Mutations in a minibinder against an Actinomycetota thioredoxin family protein

The target was a thioredoxin family protein from Actinomycetota.

Target sequence: MKAAQESVRAQVAKRSGKPALIFVGRKRSGPSRRMESLVAWVKVTQKKSLRVVDVDADTNPALVQKLGISMVPALVLVKNRRVLGRLEGRATGRQIDDLIRPHL

Starting binder sequence: HKLTPKQINEGLEKAWEAYLDLSEARKDKSLPKAELQKRYDAVKKEYDDLFATVSKDPESAEKFASDFDAVELLGAAFLAALNAQ

Modelled complex:
């Protein structure tokens, strides 16, 4: 009973996939450094429910354009290759939480 | 042989998810660089094979072009980050 329930739950979780939070930043940016700290905290606290991927805007301009980002730092929440939401520019921890929480 | 839209989407999702897993493992330092490179090479090969197959059908190639771009760019971002460390 318990093993079969755990197997079904594991299969459902595997098929659902996890959202990914894509952090777009620049190394020489003060606003990006503050965002790195907030994103690192989110990564630790949401490890089981969320992937976190860092993208350097200077070395990945085509990906940044593909994500629809016009201002750095930025956060893009993606699931199943669909954008669920974005935060462009410096964001607060509350704004980041509001972005991710509905999709966990 | 011609792939269905469902098969194409599944292949793209598999590569996308694999690149996300690699990006996470790299940042977490949970795997050595050589192992990350080996896994990247395997995902890239599967992606390239899918792209080559889909490119043989102009309708599918046009329909999925933006999706292929996104997956390729994510893989390239991972590789750039790996090479920088």
């Amino acid at each position: 009973m318990k093993a079969a329930q755990e197997s079904v739950r594991a299969q459902v979780a595997k098929r659902s996939g996890k959202p990914a939070l894509i952090f777009v930043g620049r190394k020489r940016s003060g606003p990006s450094r503050r965002m790195e700290s907030l994103v690192a905290w989110v990564k630790v606290t949401q490890k089981k429910s969320l992937r976190v991927v860092d993208v350097d805007a200077d070395t990945n301009p085509a990906l940044v354009q593909k994500l629809g980002i016009s201002m750095v730092p930025a956060l893009v929440l993606v699931k199943n290759r669909r954008v669920l939401g974005r935060l462009e520019g410096r964001a607060t921890g509350r704004q980041i939480d509001d972005l991710i929480r509905p999709h966990l | 042989h011609k792939l269905t839209p469902k098969q194409i989407n599944e292949g793209l999702e598999k590569a996308w998810e694999a690149y996300l897993d690699l990006s996470e493992a790299r940042k977490d330092k949970s795997l050595p660089k050589a192992e990350l490179q080996k896994r990247y090479d395997a995902v890239k090969k599967e992606y390239d094979d899918l792209f080559a197959t889909v490119s043989k059908d102009p309708e599918s190639a046009e329909k999925f072009a933006s999706d292929f771009d996104a997956v390729e760019l994510l893989g390239a971002a991972f590789l750039a980050a790996l090479n920088a460390q």

All structures and binding changes were computed from modelled interfaces, and none was measured.

The first mutant, E24P+L74M, altered the starting binder's E24, which lay in helix 1 against target R51, and L74, which grazed target L63 from helix 3. This variant was predicted to lose much of its affinity, and the starting design remained the baseline. No reliable pose emerged, possibly because proline disrupted helix 1.

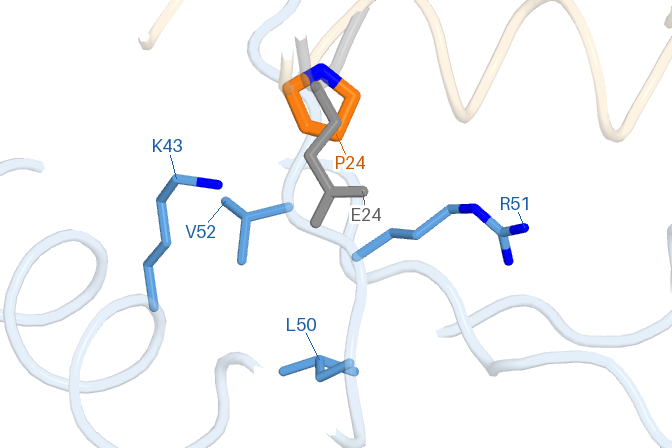
E24P overlaid on the baseline pose near target K43, R51 and V52, with the old side chain gray, the new one orange and target residues blue. Only one of the repeated predictions is pictured each time, with dashes for its possible hydrogen bonds; only those that persist from model to model count as bonds in the text.

L12V+E24W changed two helix 1 residues: L12, at the fringe of target R81, and E24, beside target R51. Predicted affinity fell far below the baseline. The binder could not be placed with confidence, and a bulky, uncharged indole may have been a poor substitute for an acid next to arginine.

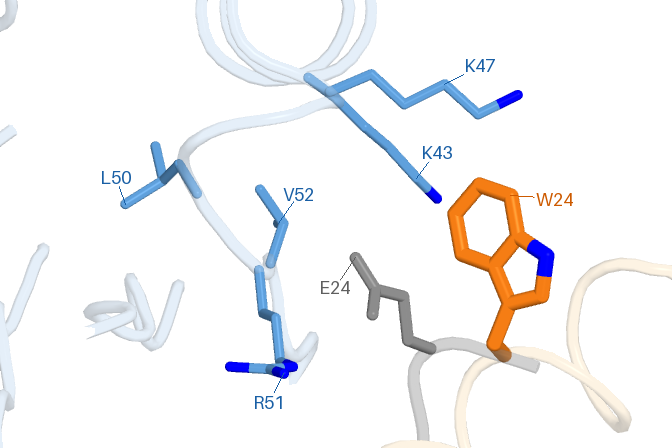
E24W with target K43, K47, R51 and V52.

In L12M+W16F+L20Q, the original L12 had brushed target R81, W16 had rested on it, and L20 had lain against target A20 and R51. Modelled binding was severely impaired. The binder adopted a different pose, with M12 skimming target R51, F16 against target R51 and V53, and Q20 hydrogen-bonded to the target V52 backbone. The original hydrophobic side chains may have helped hold helix 1 in register.

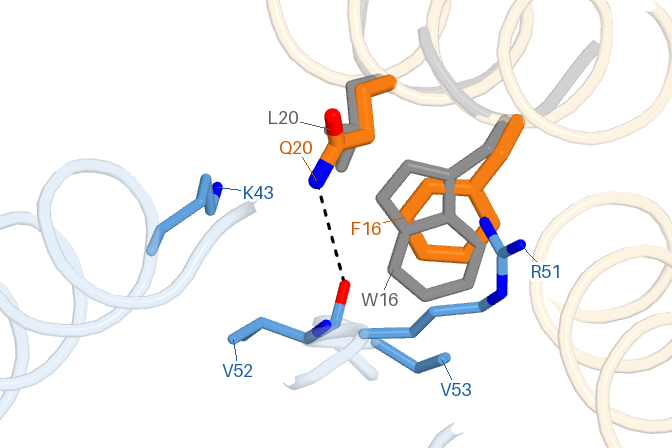
W16F and L20Q near target R51, V52 and V53, with the old binder overlaid on the new pose.

E13N+E24D shortened two helix 1 glutamates: E13, which touched target N80 and formed a salt bridge with target R81, and E24, which contacted target R51. The variant lost affinity in the prediction. D24 formed a salt bridge with target R51, but N13 offered target R81 only a hydrogen bond, and binder S23 lost contact with target V53. The missing charge at position 13 or the shorter reach at 24 could have been responsible.

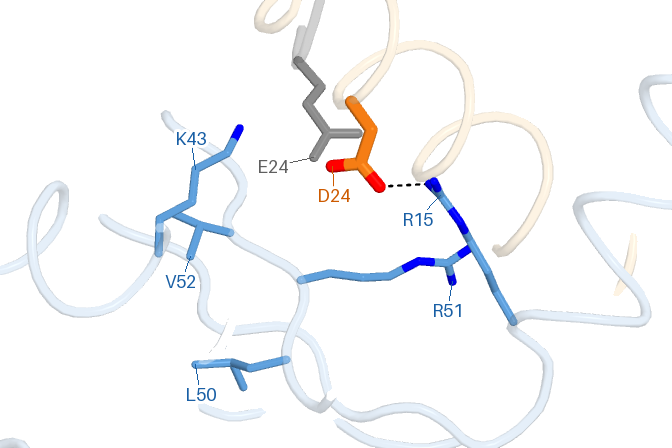
E24D with target K43, R51 and V52.

E13D+N83K changed the same partner of target N80 and R81, together with N83, a helix 3 residue without stable target contact. Computed affinity increased, and this mutant became the baseline. D13 kept the salt bridge to target R81 but no longer touched target N80, binder L12 settled against target R81, and K83 made no lasting contact. A shorter acid may have suited this arginine, although the two mutations were not tested separately.

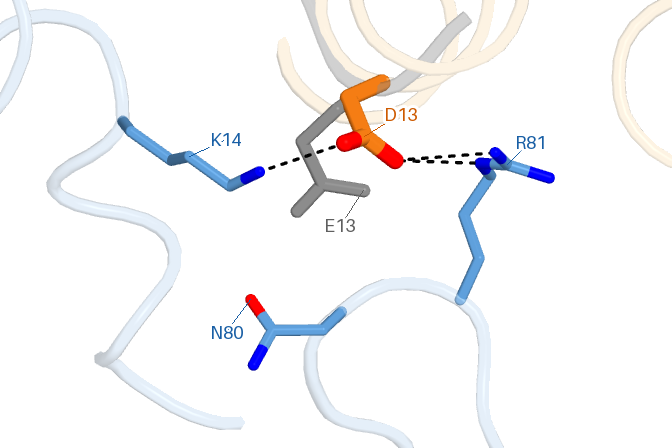
E13D with target K14, N80 and R81.

D13Y+R26L replaced the aspartate paired with target R81 and a helix 1 arginine that had no consistent target partner. Predicted binding was greatly weakened. No dependable pose was found, plausibly because tyrosine could not replace the charge pairing.

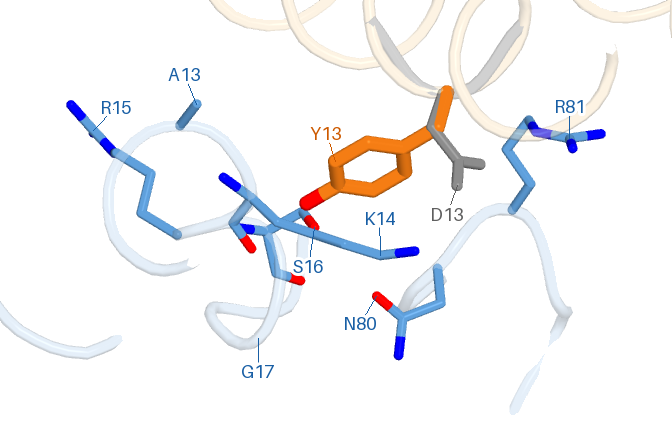
D13Y overlaid on the baseline pose near target K14, G17, N80 and R81.

L12I+E17D+A77G involved L12, against target R81; E17, salt-bridged from helix 1 to target R51; and A77, lightly touching target N60 and L63 from helix 3. The variant was predicted to suffer a large loss of affinity. I12 and D17 kept their partners and new contacts appeared elsewhere, so the contacts did not explain the result. All three replacements generally favor helices less, which may have mattered.

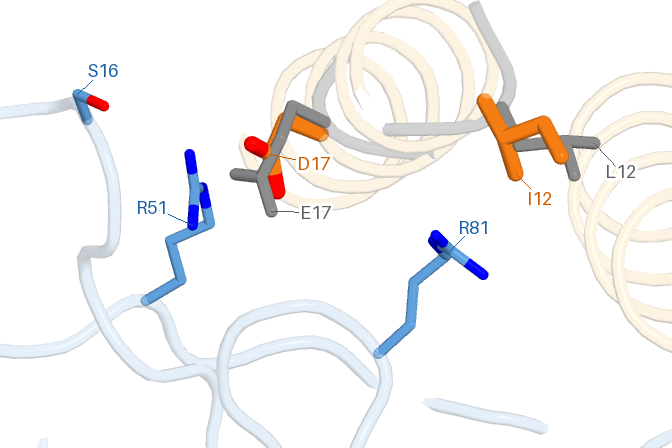
E17D and L12I with target S16, R51 and R81.

D13S+E24K removed the binder acids facing target R81 and R51, respectively. Modelled affinity dropped sharply relative to the baseline. The complex had no well-defined pose. Serine could not form a salt bridge, and lysine probably brought an unfavorable positive charge to a basic surface.

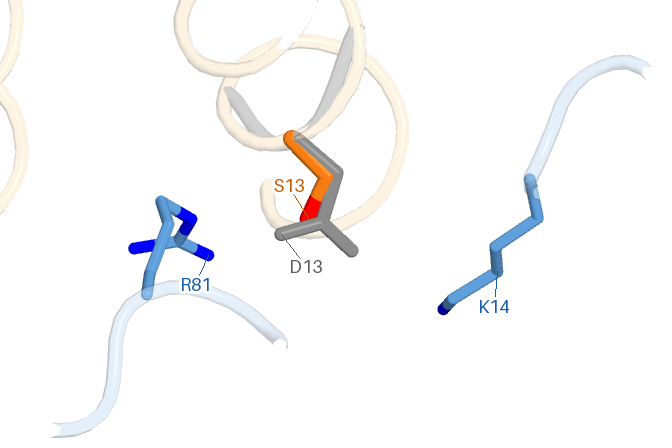
D13S overlaid on the baseline pose near target K14 and R81.

L12R+S23G+E24Y changed helix 1 residues that rested on target R81, V53 and R51, respectively. Binding was predicted to be strongly impaired. No pose could be assigned reliably. Repulsion at position 12, a helix loosened by glycine and loss of the acid at 24 were all plausible causes.

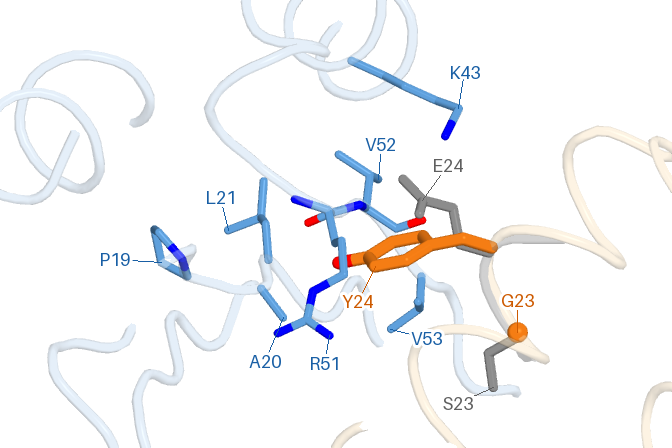
E24Y and S23G overlaid on the baseline pose near target K43, R51 and V53.

E10M+A70M+L74F altered E10, which had no regular target contact from helix 1, and two helix 3 residues: A70, against target K66, and L74, just reaching target L63. The variant gained predicted affinity and became the baseline, retaining E13D+N83K. M70 spanned target K66, L67 and R81, and F74 nestled against target I22, L63 and L67, while M10 found no steady partner. Salt bridges also formed from binder E24 to target R51 and from binder D67 to target R82. The larger helix 3 side chains probably covered the hydrophobic patch more fully, though no single mutation could be credited.

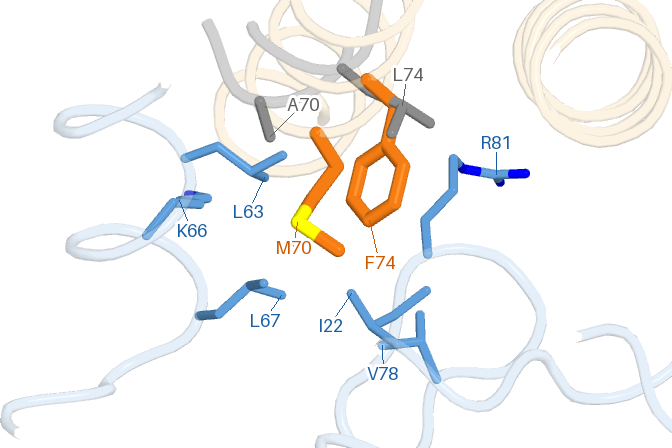
A70M and L74F with target I22, L63, K66, L67, V78 and R81.

S66A+A77S changed S66 in helix 3, hydrogen-bonded to target K66, and A77, at the edge of target N60 and L63. Computed affinity decreased relative to the baseline. Both new residues made only glancing contacts, and binder F74 lost touch with target L67. The hydrogen bond had apparently been given up without adequate compensation.

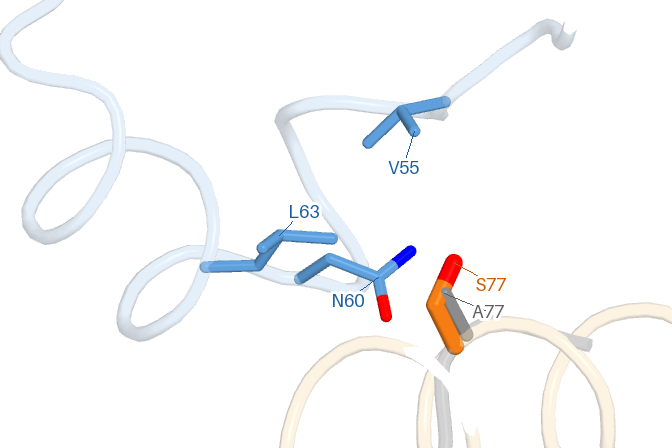
A77S with target V55, N60 and L63.

D13Y+M70Q replaced the acid bridging to target R81 and the methionine lying across target K66, L67 and R81. Modelled binding was much poorer. No trustworthy pose resulted, perhaps because both the ionic and the nonpolar contacts around target R81 were weakened.

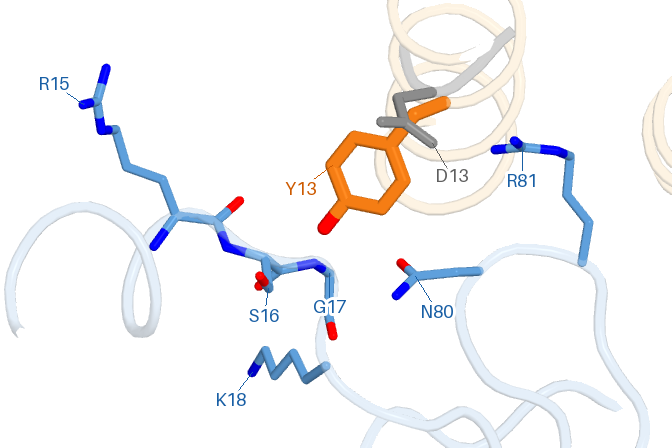
D13Y overlaid on the baseline pose near target G17, K18, N80 and R81.

W16Q+A77Q put glutamines in place of W16, which now contacted target V78 and R81, and A77, which brushed target N60 and L63. The variant was predicted to lose affinity. Q77 hydrogen-bonded to the target D54 backbone and touched target V55, N60 and L63, but Q16 retained only target R81. The salt bridges from binder E24 to target R51 and binder D67 to target R82 disappeared. Losing these and the broad indole surface may have outweighed the added contacts.

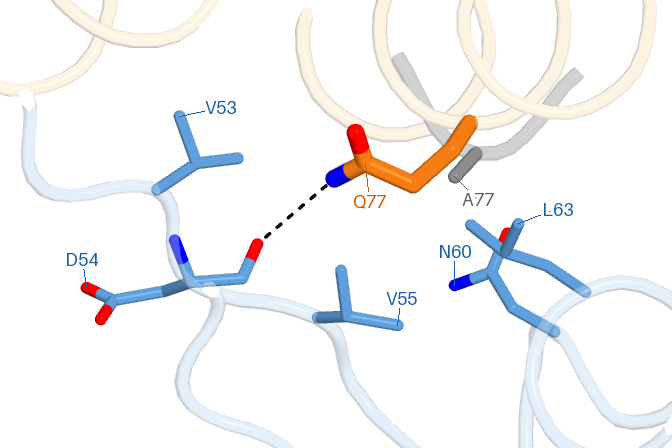
A77Q with target D54, V55, N60 and L63.

L20T+E24R changed two binder residues lying against target R51, with E24 also forming a salt bridge to it. Predicted affinity was far below that of the baseline. The binder's placement was uncertain, consistent with repulsion between arginines and reduced nonpolar contact at position 20.

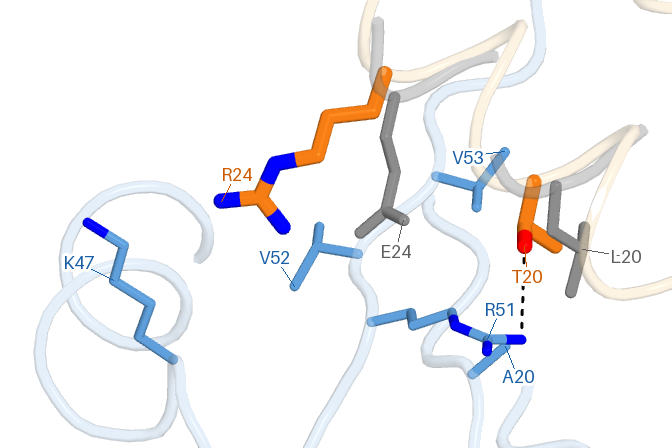
L20T and E24R with target A20, K47, R51 and V53.

D13N+E24R+L73R replaced the acids paired with target R81 and R51, along with L73, which sat in helix 3 against target A62, L63 and K66. Computed binding was heavily impaired. No convincing pose was obtained, probably because two salt bridges were removed while positive charges were added beside target R51 and K66.

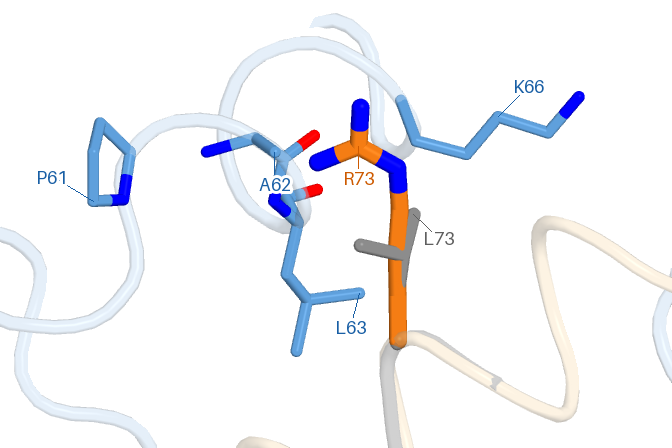
L73R overlaid on the baseline pose near target A62, L63 and K66.

S23F+F74Y+A80Q altered S23, against target V53; F74, against target I22, L63 and L67; and A80, which skimmed target N60 from helix 3. The variant showed a large predicted loss of affinity. F23 still met target V53 and Q80 remained peripheral, but Y74 lacked the contact with target L67, and binder D28 lost its salt bridge to target K43. A hydroxyl on the hydrophobic patch or extra bulk at position 23 may have disturbed the fit.

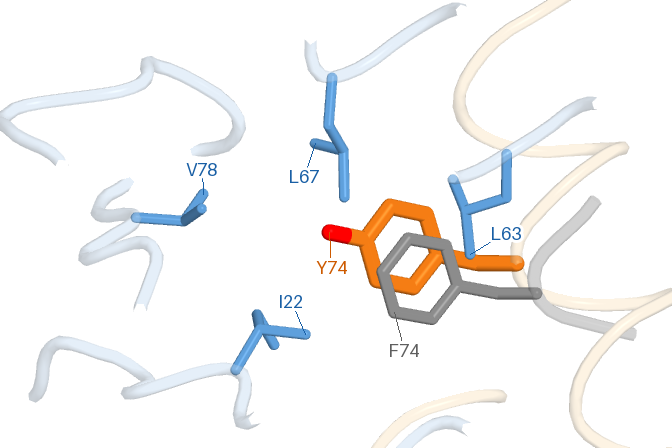
F74Y with target I22, L63, L67 and V78.

D67E+L73I+F74G changed three helix 3 residues: D67, salt-bridged to target R81 and R82; L73, against target A62, L63 and K66; and F74, against target I22, L63 and L67. Modelled affinity declined from the baseline. E67 kept a salt bridge only to target R82, I73 contacted target L63, K66 and L67, and G74 had no stable contact. Removing the ring probably cost packing, perhaps partly offset by a new salt bridge from binder E72 to target K66.

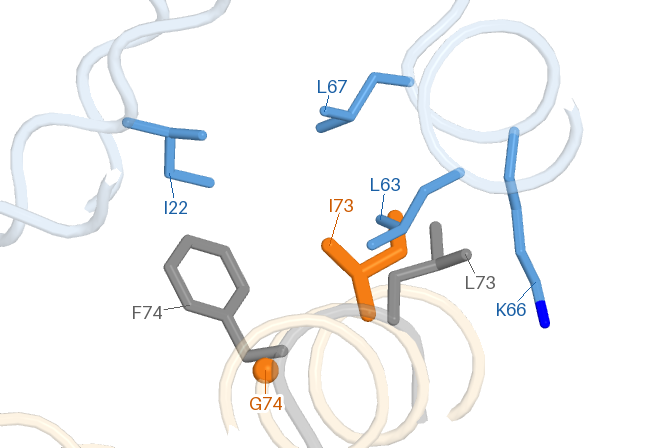
L73I and F74G near target I22, L63, K66 and L67, with the old binder overlaid on the new pose.

W16D+L20E put acids in place of W16, against target V78 and R81, and L20, against target R51. Binding was predicted to be far weaker. D16 formed a salt bridge with target R81 and E20 still touched target R51, but the pose shifted, and binder E17 and D21 lost their salt bridges to target R51. These two positions appeared to need nonpolar bulk even though they faced arginines.

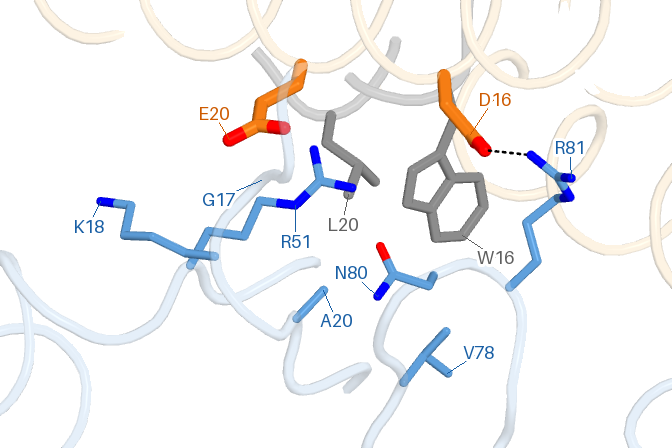
L20E and W16D with target A20, R51, V78 and R81.

The best design overall carried E10M+E13D+A70M+L74F+N83K. Its interface was modelled with confidence, and it was predicted to bind far better than the starting design.

Final binder sequence: HKLTPKQINMGLDKAWEAYLDLSEARKDKSLPKAELQKRYDAVKKEYDDLFATVSKDPESAEKFASDFDMVELFGAAFLAALKAQ

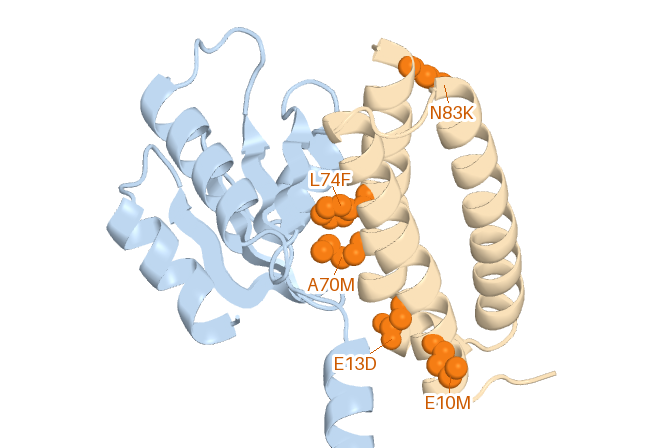
The final complex, with the target pale blue, the binder pale orange and side chains that differ from the start as orange spheres.

Because mutations always came in combinations, preferences at single positions remained inferences. On binder helix 1, the predictions favored acids facing the target's basic residues: D13 for target R81, E17, D21 and E24 for target R51, and D28 for target K43. These flanked the large hydrophobic W16 and L20, with L12 against target R81 and a small S23 against target V53. On binder helix 3, they favored nonpolar M70, L73 and F74 over the patch around target I22, L63 and L67, bordered by S66 hydrogen-bonding to target K66 and D67 pairing with target R81 and R82. They disfavored designs that neutralized or reversed the charge at binder positions 13 or 24, put more polar side chains at 16, 20, 70, 73 or 74, or introduced proline or glycine into the contacting helices.